# A nanobody against a phage gp6-like head-tail connector protein

The target is a phage gp6-like head-tail connector protein from Ruminococcus.

Target sequence: MLESLKNSLRISHNKLDSDIMSNVDACMEDLKRVGVFVPFDADDCSAILKKAIENYVKWQYDFNGKGEDFRKNYERLRDALSLNEDYTEGI

Starting nanobody, numbered sequentially along the chain: QVQLQESGGGLVEAGGSLRLSCLGSGLTISTHPMGWFRQAPGKEREFVASISTSGSKTNYADSVKGRFTISRDNAKNTVYLQMSSLKPEDTAVYYCAGLESYLTVVWGQGTQVTVSS

Predicted starting complex, target first:
Amino acid sequence: MLESLKNSLRISHNKLDSDIMSNVDACMEDLKRVGVFVPFDADDCSAILKKAIENYVKWQYDFNGKGEDFRKNYERLRDALSLNEDYTEGI
Amino acid sequence: QVQLQESGGGLVEAGGSLRLSCLGSGLTISTHPMGWFRQAPGKEREFVASISTSGSKTNYADSVKGRFTISRDNAKNTVYLQMSSLKPEDTAVYYCAGLESYLTVVWGQGTQVTVSS
């Protein structure tokens, strides 16, 4: 997760590693808030959950000045996942 | 073309009840998971409730759990949100949503719910 996010953000150093992972954790909490099942380890997330996290993190960093686009993409994915019983813990 | 149409919104006193309806006009609701979201002015749209295709599984936001009930009537192609014990913080535009395909959500136009104190 971390190294693929650093590559996607075009970061080659380690100075932001804890900040990136803090944003990963915040995203996972937001997904839990809407009923999405999120594994304890971010590396165990399905491809679509990892894609949602990537958009969330790029939103936080305003990547290439496109932060608003990444926010909209994240919210679209989050809303779809919250409706999909394969990705939720509904009773 | 509108595929989902909400109704039943309005002004209600705190502690009161409303039932929202969502009619599928271009979407066969019985074959899709459905849900309700809401958006207050100046806030992000938030999840309220969801119901599985079969109706056997439901999920609710913590803020509405115990007060709101989602249900479906597949014969009428309709999803409902029964709201009770309404609070001023429930004031929002309520949107019906359906999961049309793997990750494609169809949205309704929204219906205003206003809860006065």
């Amino acid at each position: 997760m971390l190294e693929s996010l650093k590559n996607s953000l075009r970061i080659s150093h380690n100075k932001l590693d804890s900040d990136i992972m803090s944003n990963v954790d915040a995203c996972m909490e937001d997904l839990k808030r809407v009923g999405v099942f999120v594994p304890f380890d971010a590396d165990d997330c399905s491809a679509i959950l990892k894609k949602a996290i990537e958009n969330y993190v790029k939103w936080q960093y305003d990547f290439n000045g496109k932060g608003e686009d990444f926010r909209k993409n994240y919210e679209r994915l989050r809303d779809a996942l919250s409706l999909n019983e394969d990705y939720t813990e509904g009773i | 073309q509108v595929q989902l149409q909400e109704s039943g919104g309005g002004l209600v006193e705190a502690g009161g009840s409303l039932r929202l309806s969502c009619l599928g006009s271009g979407l066969t609701i019985s074959t899709h998971p459905m849900g309700w979201f809401r958006q207050a002015p100046g806030k992000e749209r938030e999840f309220v409730a969801s119901i599985s295709t079969s109706g056997s599984k439901t999920n609710y936001a913590d803020s509405v759990k115990g007060r709101f009930t989602i249900s479906r009537d597949n014969a009428k192609n309709t999803v409902y949100l029964q709201m009770s014990s309404l609070k001023p913080e429930d004031t929002a535009v309520y949107y019906c949503a359906g999961l049309e395909s793997y990750l494609t959500v169809v949205w309704g136009q929204g219906t205003q719910v206003t809860v006065s104190s």

All structures and binding effects described here are computed, and none is measured.

## The CDR loops and the target's C-terminal end

In CDR1, Thr31 has no steady contact and Pro33 grazes the target's Leu83. Should Thr31Leu with Pro33Ser be avoided?

Not necessarily; the pair is predicted to be neutral, so the starting design remains the current lead. Leu31 finds no steady partner, Ser33 only brushes the target's Leu83 and Glu85, and Lys57 gains a hydrogen bond to its Thr88. Neither edited side chain appears to contribute much.

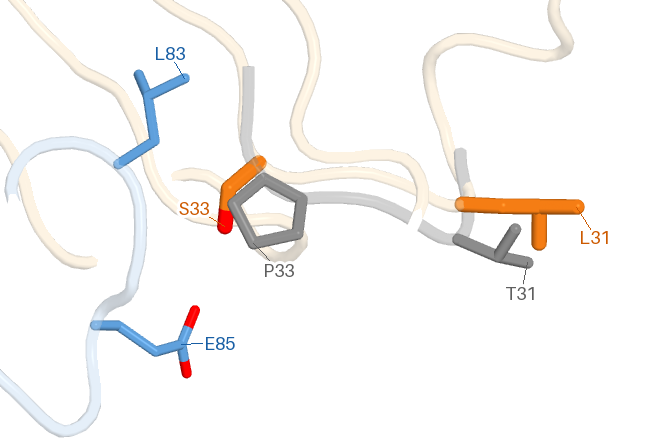
Pro33Ser and Thr31Leu near the target's Leu83 and Glu85, with old side chains gray, new ones orange and target residues blue. In every panel, a dashed line is a polar contact in that particular model; some don't hold up in repeat predictions, and the text doesn't count them.

Asn59 in CDR2 lightly touches the target's Val34, Gly35 and Gly90, while Leu99 in CDR3 rests on its Ala80, Leu83 and Asn84. Does Asn59His with Leu99Val damage predicted binding?

It does; modelled binding suffers. The variant has no reliable pose, so the cause is uncertain, though valine may be too short to cover leucine's patch.

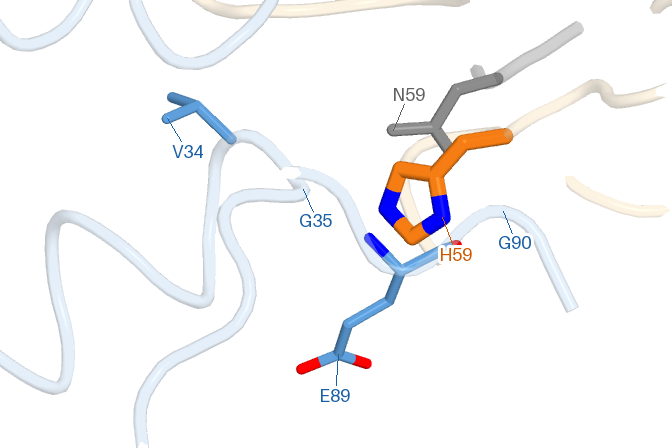
Asn59His beside the target's Val34, Gly35, Glu89 and Gly90.

Lys57 skims the target's Glu85 and Gly90, and Val105 sits against its Ala80 and Leu83. Would Lys57Arg with Val105Ile be expected to raise or lower binding?

They are predicted to raise it, and this variant becomes the current lead. Arg57 hydrogen-bonds to the target's backbone at Glu85 and Thr88 and lies against Glu89, while Ile105 extends to Asp79. The binder's Pro33 and Thr53 engage Glu85, though Arg45 and Trp107 lose their hold on Asp79. Arginine's extra hydrogen-bond donors and isoleucine's extra carbon could both help.

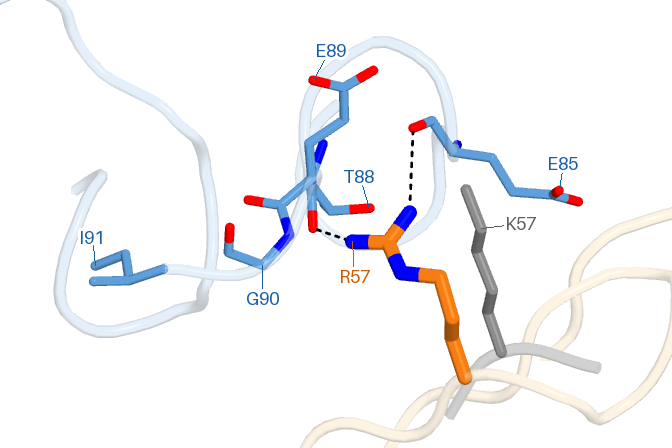
Lys57Arg with the target's Glu85, Thr88, Glu89, Gly90 and Ile91.

Ser52 lies against the target's Glu85, and Thr53 hydrogen-bonds to it. If Ser52Tyr and Thr53Trp are introduced, is binding predicted to drop?

Yes, it is. Tyr52 hydrogen-bonds to the target's Ser82 backbone and Thr88, and Arg57 forms a salt bridge with Glu85, but Trp53 hardly reaches that residue. The binder's Pro33, Phe47 and Asn59 also lose contacts, suggesting that the bulky rings disturb the fit.

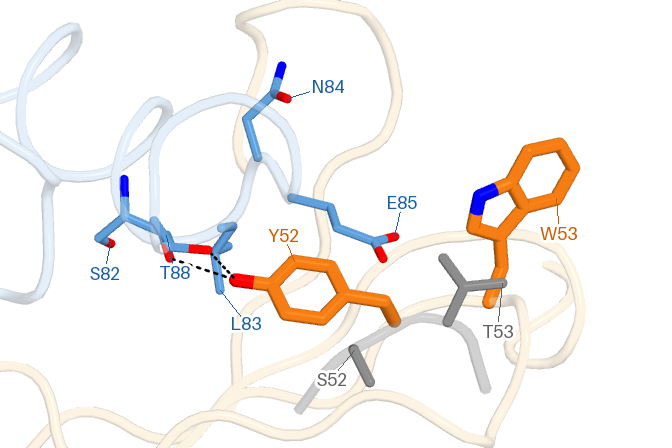
Ser52Tyr and Thr53Trp along the target's Ser82 to Glu85 and Thr88.

## The target's surface from Asp79 to Thr88

Pro33 now leans on the target's Glu85, and Ile105 covers its Asp79, Ala80 and Leu83. Should Pro33Val with Ile105Asp be avoided?

Yes, predicted binding drops sharply, and no convincing pose emerges. Aspartate would put a negative charge on a largely nonpolar patch beside the target's Asp79, a plausible cause, although Val33 may share the blame.

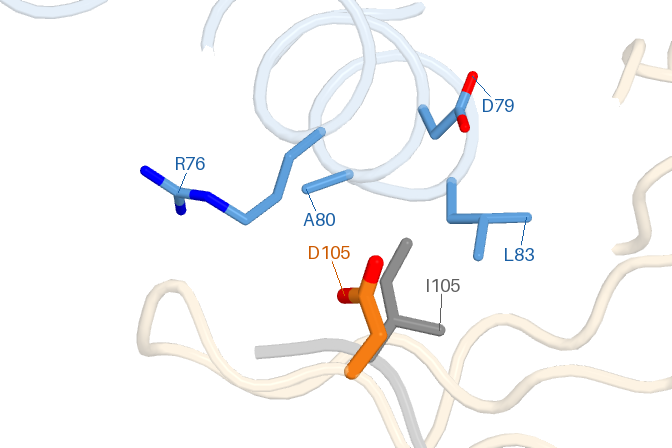
Ile105Asp laid onto the earlier design's pose, near the target's Arg76, Asp79, Ala80 and Leu83.

Tyr102 hydrogen-bonds to the target's Asn84 and Tyr87 and presses against the latter, while Pro33 still rests on its Glu85. Is Pro33Arg with Tyr102Ile predicted to harm binding?

It isn't; modelled binding improves, and both edits join the current lead. Arg33 forms a salt bridge with the target's Glu85, hydrogen-bonds to Thr88 and the Ser82 backbone, and lies along Leu83. Ile102 only grazes the target's Ala80 and Asn84, and CDR2 loses some contacts with Glu85. Arginine's long stem and charged tip probably outweigh those losses, though the edits are not tested apart.

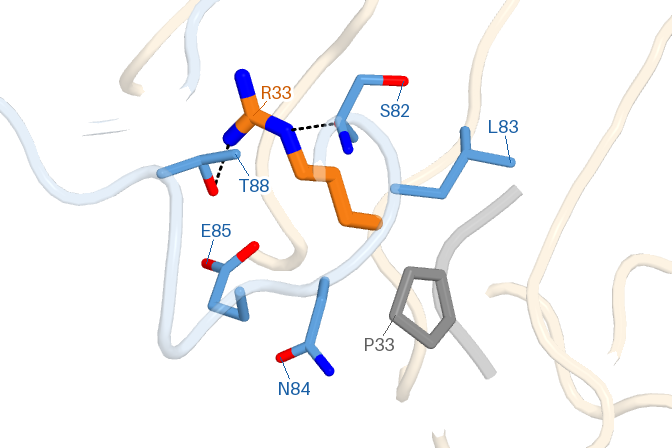
Pro33Arg against the target's Ser82 to Glu85 and Thr88.

Arg33 holds the target's Ser82, Leu83, Glu85 and Thr88, and Leu99 covers its Ala80, Leu83 and Asn84. Would Arg33Ala with Leu99Asn be expected to raise or lower binding?

They are predicted to lower it considerably. Ala33 scarcely reaches the target. Asn99 keeps the target's Leu83 and hydrogen-bonds to its backbone, but gives up Ala80 and Asn84. The new bonding probably cannot replace both a polar network and a hydrophobic contact.

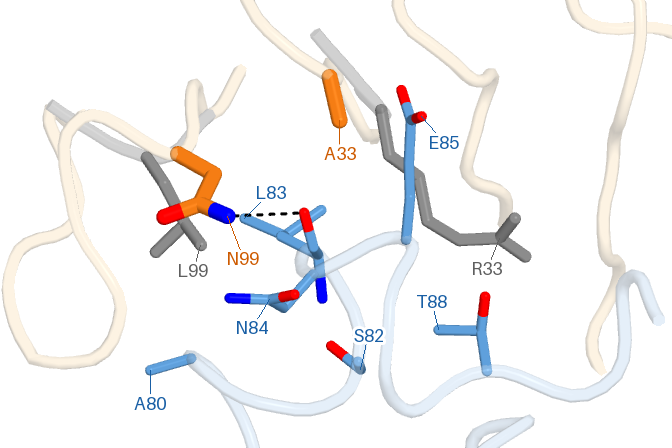
Arg33Ala and Leu99Asn facing the target's Ala80, Ser82 to Glu85 and Thr88.

Ser52 only brushes the target's Glu85, the salt-bridge partner of the binder's Arg33. With Arg33Thr and Ser52Leu, is binding predicted to fall?

Yes, steeply, and the variant cannot be placed with confidence. Threonine cannot reproduce arginine's reach or charge, and leucine may crowd the site.

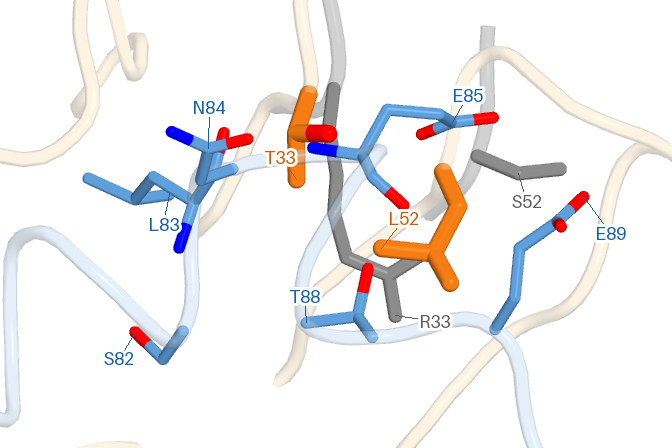
Arg33Thr and Ser52Leu laid onto the earlier design's pose, near the target's Ser82 to Glu85, Thr88 and Glu89.

Beside Ser52 and its light contact, Thr53 hydrogen-bonds through its backbone to the target's Glu85. Are Ser52Thr and Thr53Ile best avoided?

Yes, computed binding is far weaker. Both new side chains pack against the target's Glu85 and the backbone bond disappears, but these modest changes do not explain so large a fall. Branched side chains with more nonpolar surface may sit poorly around this carboxylate.

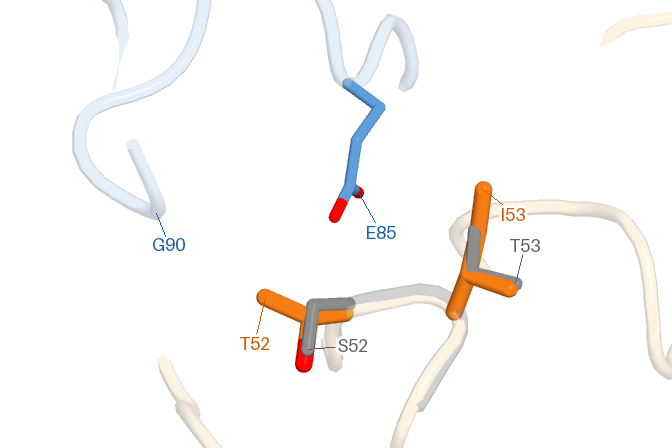
Ser52Thr and Thr53Ile near the target's Glu85 and Gly90.

Met34 and Ala97 just reach the target's Leu83, while Leu99 packs against it and against Ala80 and Asn84. Do Met34Tyr, Ala97Tyr and Leu99Tyr together damage modelled binding?

They do; predicted binding suffers badly, with no trustworthy pose. Three large rings may overfill this region or disturb the nanobody's own packing.

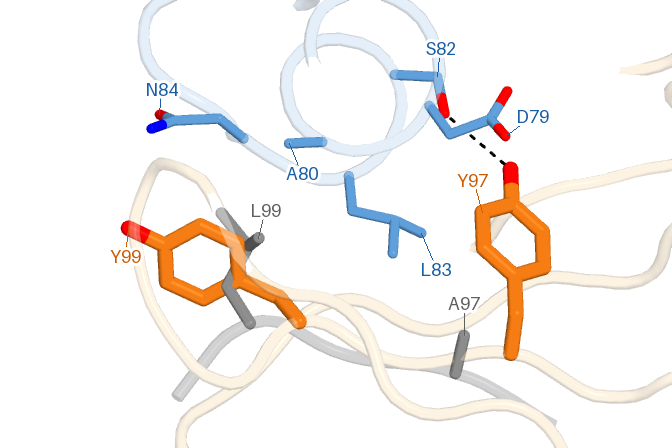
Leu99Tyr and Ala97Tyr near the target's Asp79, Ala80 and Ser82 to Asn84.

## Around the target's Gly35, Leu83, Glu85 and Glu89

Asn59 hydrogen-bonds to the target's Val34 backbone and rests on its Gly35, while Ala97 grazes its Leu83. Would Asn59Thr with Ala97Thr be expected to raise or lower binding?

Neither; predicted binding is about the same, and the current lead stands. Thr59 keeps the target's Gly35 but loses the hydrogen bond, which therefore seems dispensable. Thr97 stays as peripheral as alanine.

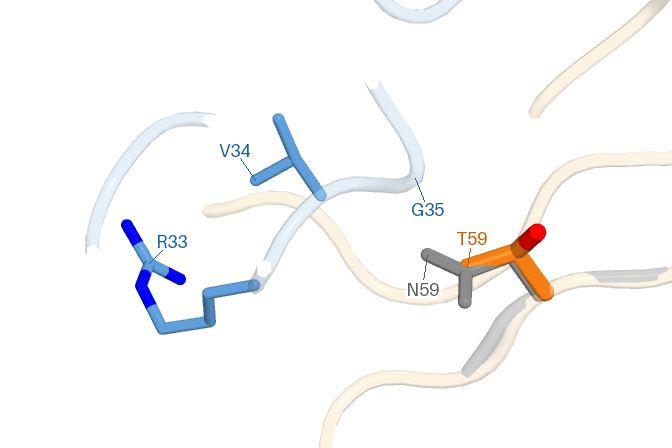
Asn59Thr beside the target's Arg33, Val34 and Gly35.

His32 and Thr104 have no steady partners, and Thr53 has its backbone bond to the target's Glu85. Assuming His32Arg, Thr53Arg and Thr104Asp are introduced, is binding predicted to drop?

No, it is predicted to rise, and all three edits are carried forward. Arg53 trades the hydrogen bond for packing on the target's Glu85, while Arg32 and Asp104 make no steady contact. The contacts leave the gain unexplained, though positive charge near the target's acidic tail may help.

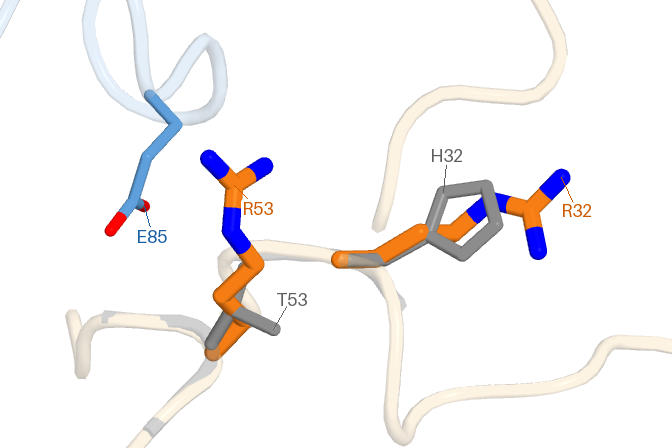
Thr53Arg and His32Arg with the target's Glu85.

Arg33 keeps its network around the target's Glu85, and Arg57 now forms a salt bridge with its Glu89. Should Arg33Pro with Arg57His be avoided?

Yes, modelled binding falls heavily. Pro33 only skims the target's Leu83 and Glu85, and His57 touches Glu89 without a salt bridge. New contacts from the binder's Arg53 and Ile102 apparently cannot make up for losing both charge pairs and the Arg33 hydrogen bonds.

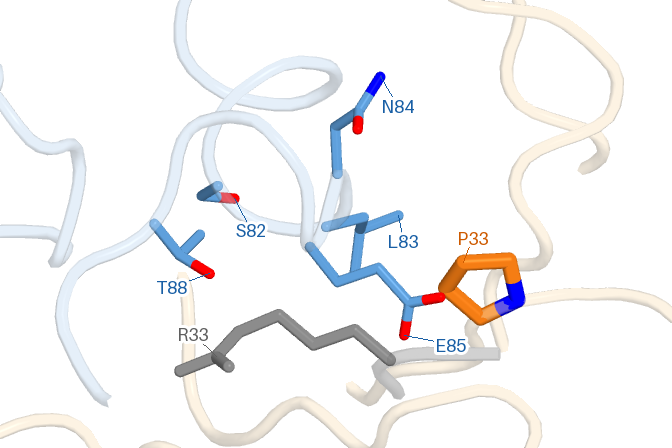
Arg33Pro facing the target's Ser82 to Glu85 and Thr88.

Arg57 pairs with the target's Glu89, and Asn59 contacts its Val34 and Gly35. Does Arg57Ile with Asn59Met hurt computed binding?

It doesn't; predicted binding is stable, and the current lead is kept. Ile57 and Met59 still rest on the target's Glu89 and Gly35, without the salt bridge or hydrogen bond. Packing seems enough here, which points to the loss of Arg33 as the previous variant's main problem.

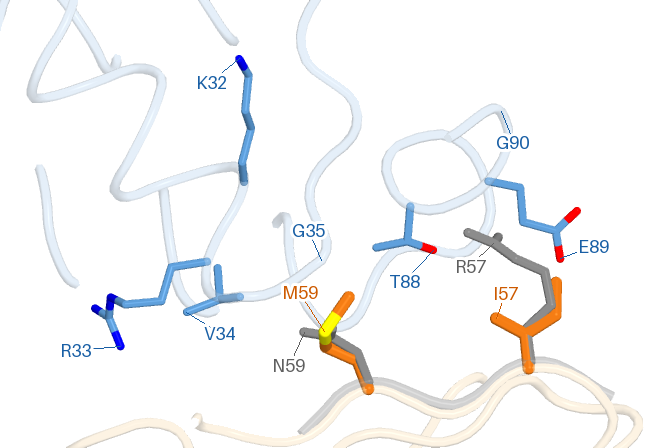
Asn59Met and Arg57Ile near the target's Lys32 to Gly35 and Thr88 to Gly90.

Arg53 lies against the target's Glu85, Glu100 has no steady contact, and Ile102 grazes the target's Asn84. Would Arg53Lys, Glu100Arg and Ile102Leu be predicted to raise or lower binding?

Neither; they are expected to leave it about level, so they are not adopted. Lys53 keeps the same contact, Arg100 finds no partner and Leu102 remains marginal. Elsewhere, Arg57 loses its salt bridge and Leu103 gains a backbone hydrogen bond to the target's Arg76. Lysine seems an adequate substitute, and extra positive charge brings no evident benefit at position 100.

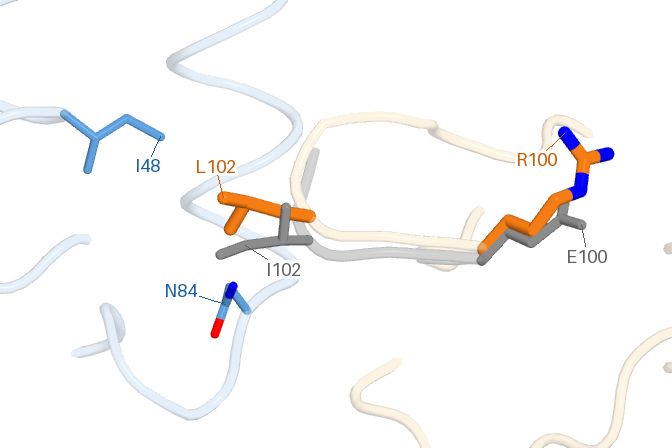
Ile102Leu and Glu100Arg with the target's Ile48 and Asn84.

Gly98 lightly touches the target's Leu83, which the binder's Arg33 also contacts along with Ser82, Glu85 and Thr88. With Arg33Ser and Gly98Asp, is binding predicted to drop?

Yes, sharply, and no dependable pose is found. Serine is too short for arginine's network, and aspartate may add unwelcome bulk and charge near the target's Leu83.

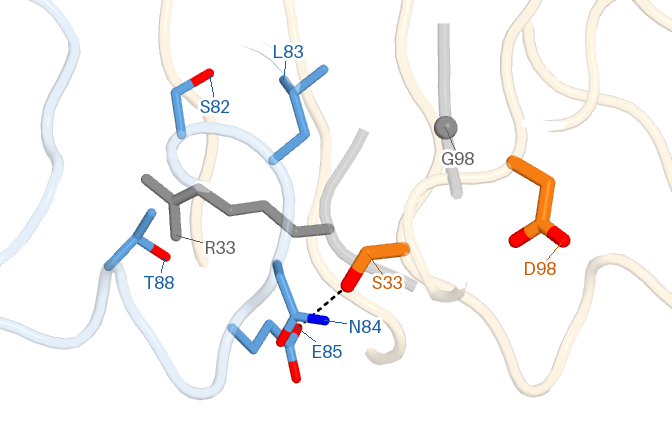
Arg33Ser and Gly98Asp near the target's Ser82 to Glu85 and Thr88.

## The interface as a whole

The best design carries His32Arg, Pro33Arg, Thr53Arg, Lys57Arg, Tyr102Ile, Thr104Asp and Val105Ile. It has a confidently modelled interface and is predicted to bind far better than the starting nanobody.

Final sequence: QVQLQESGGGLVEAGGSLRLSCLGSGLTISTRRMGWFRQAPGKEREFVASISRSGSRTNYADSVKGRFTISRDNAKNTVYLQMSSLKPEDTAVYYCAGLESILDIVWGQGTQVTVSS

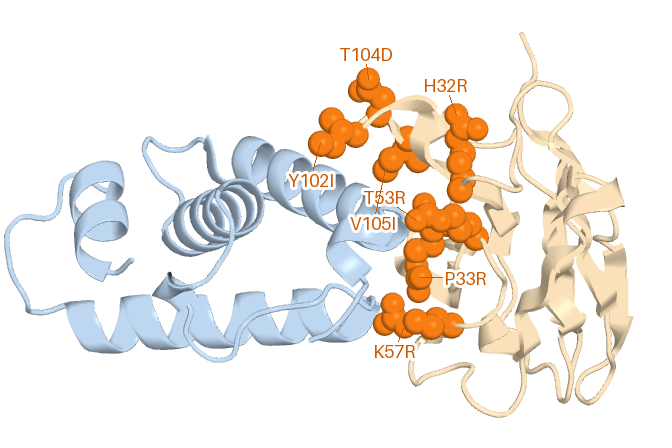
The final complex, with the target pale blue, the binder pale orange and side chains that differ from the start as orange spheres.

The predictions favor arginine at binder position 33, where it reaches the target's Ser82, Leu83, Glu85 and Thr88. Every variant that removes it fares much worse, although each carries another edit.

They also favor nonpolar cover for the target's helical surface: Leu99 and Ile105 over Ala80 and Leu83, and Leu103 on Ile48 and Leu77. The unedited framework adds Phe37 against the target's Asp79 and Leu83, and Phe47 against its Val34 and Ser82.

In CDR2, the predictions favor a small serine at 52 and accept arginine or lysine at 53, while 57 and 59 tolerate nonpolar side chains that keep their packing. They disfavor variants with larger residues at 52, tryptophan or isoleucine at 53, any tested replacement of Leu99, clustered tyrosines near the target's Leu83, or aspartate at 98 or 105.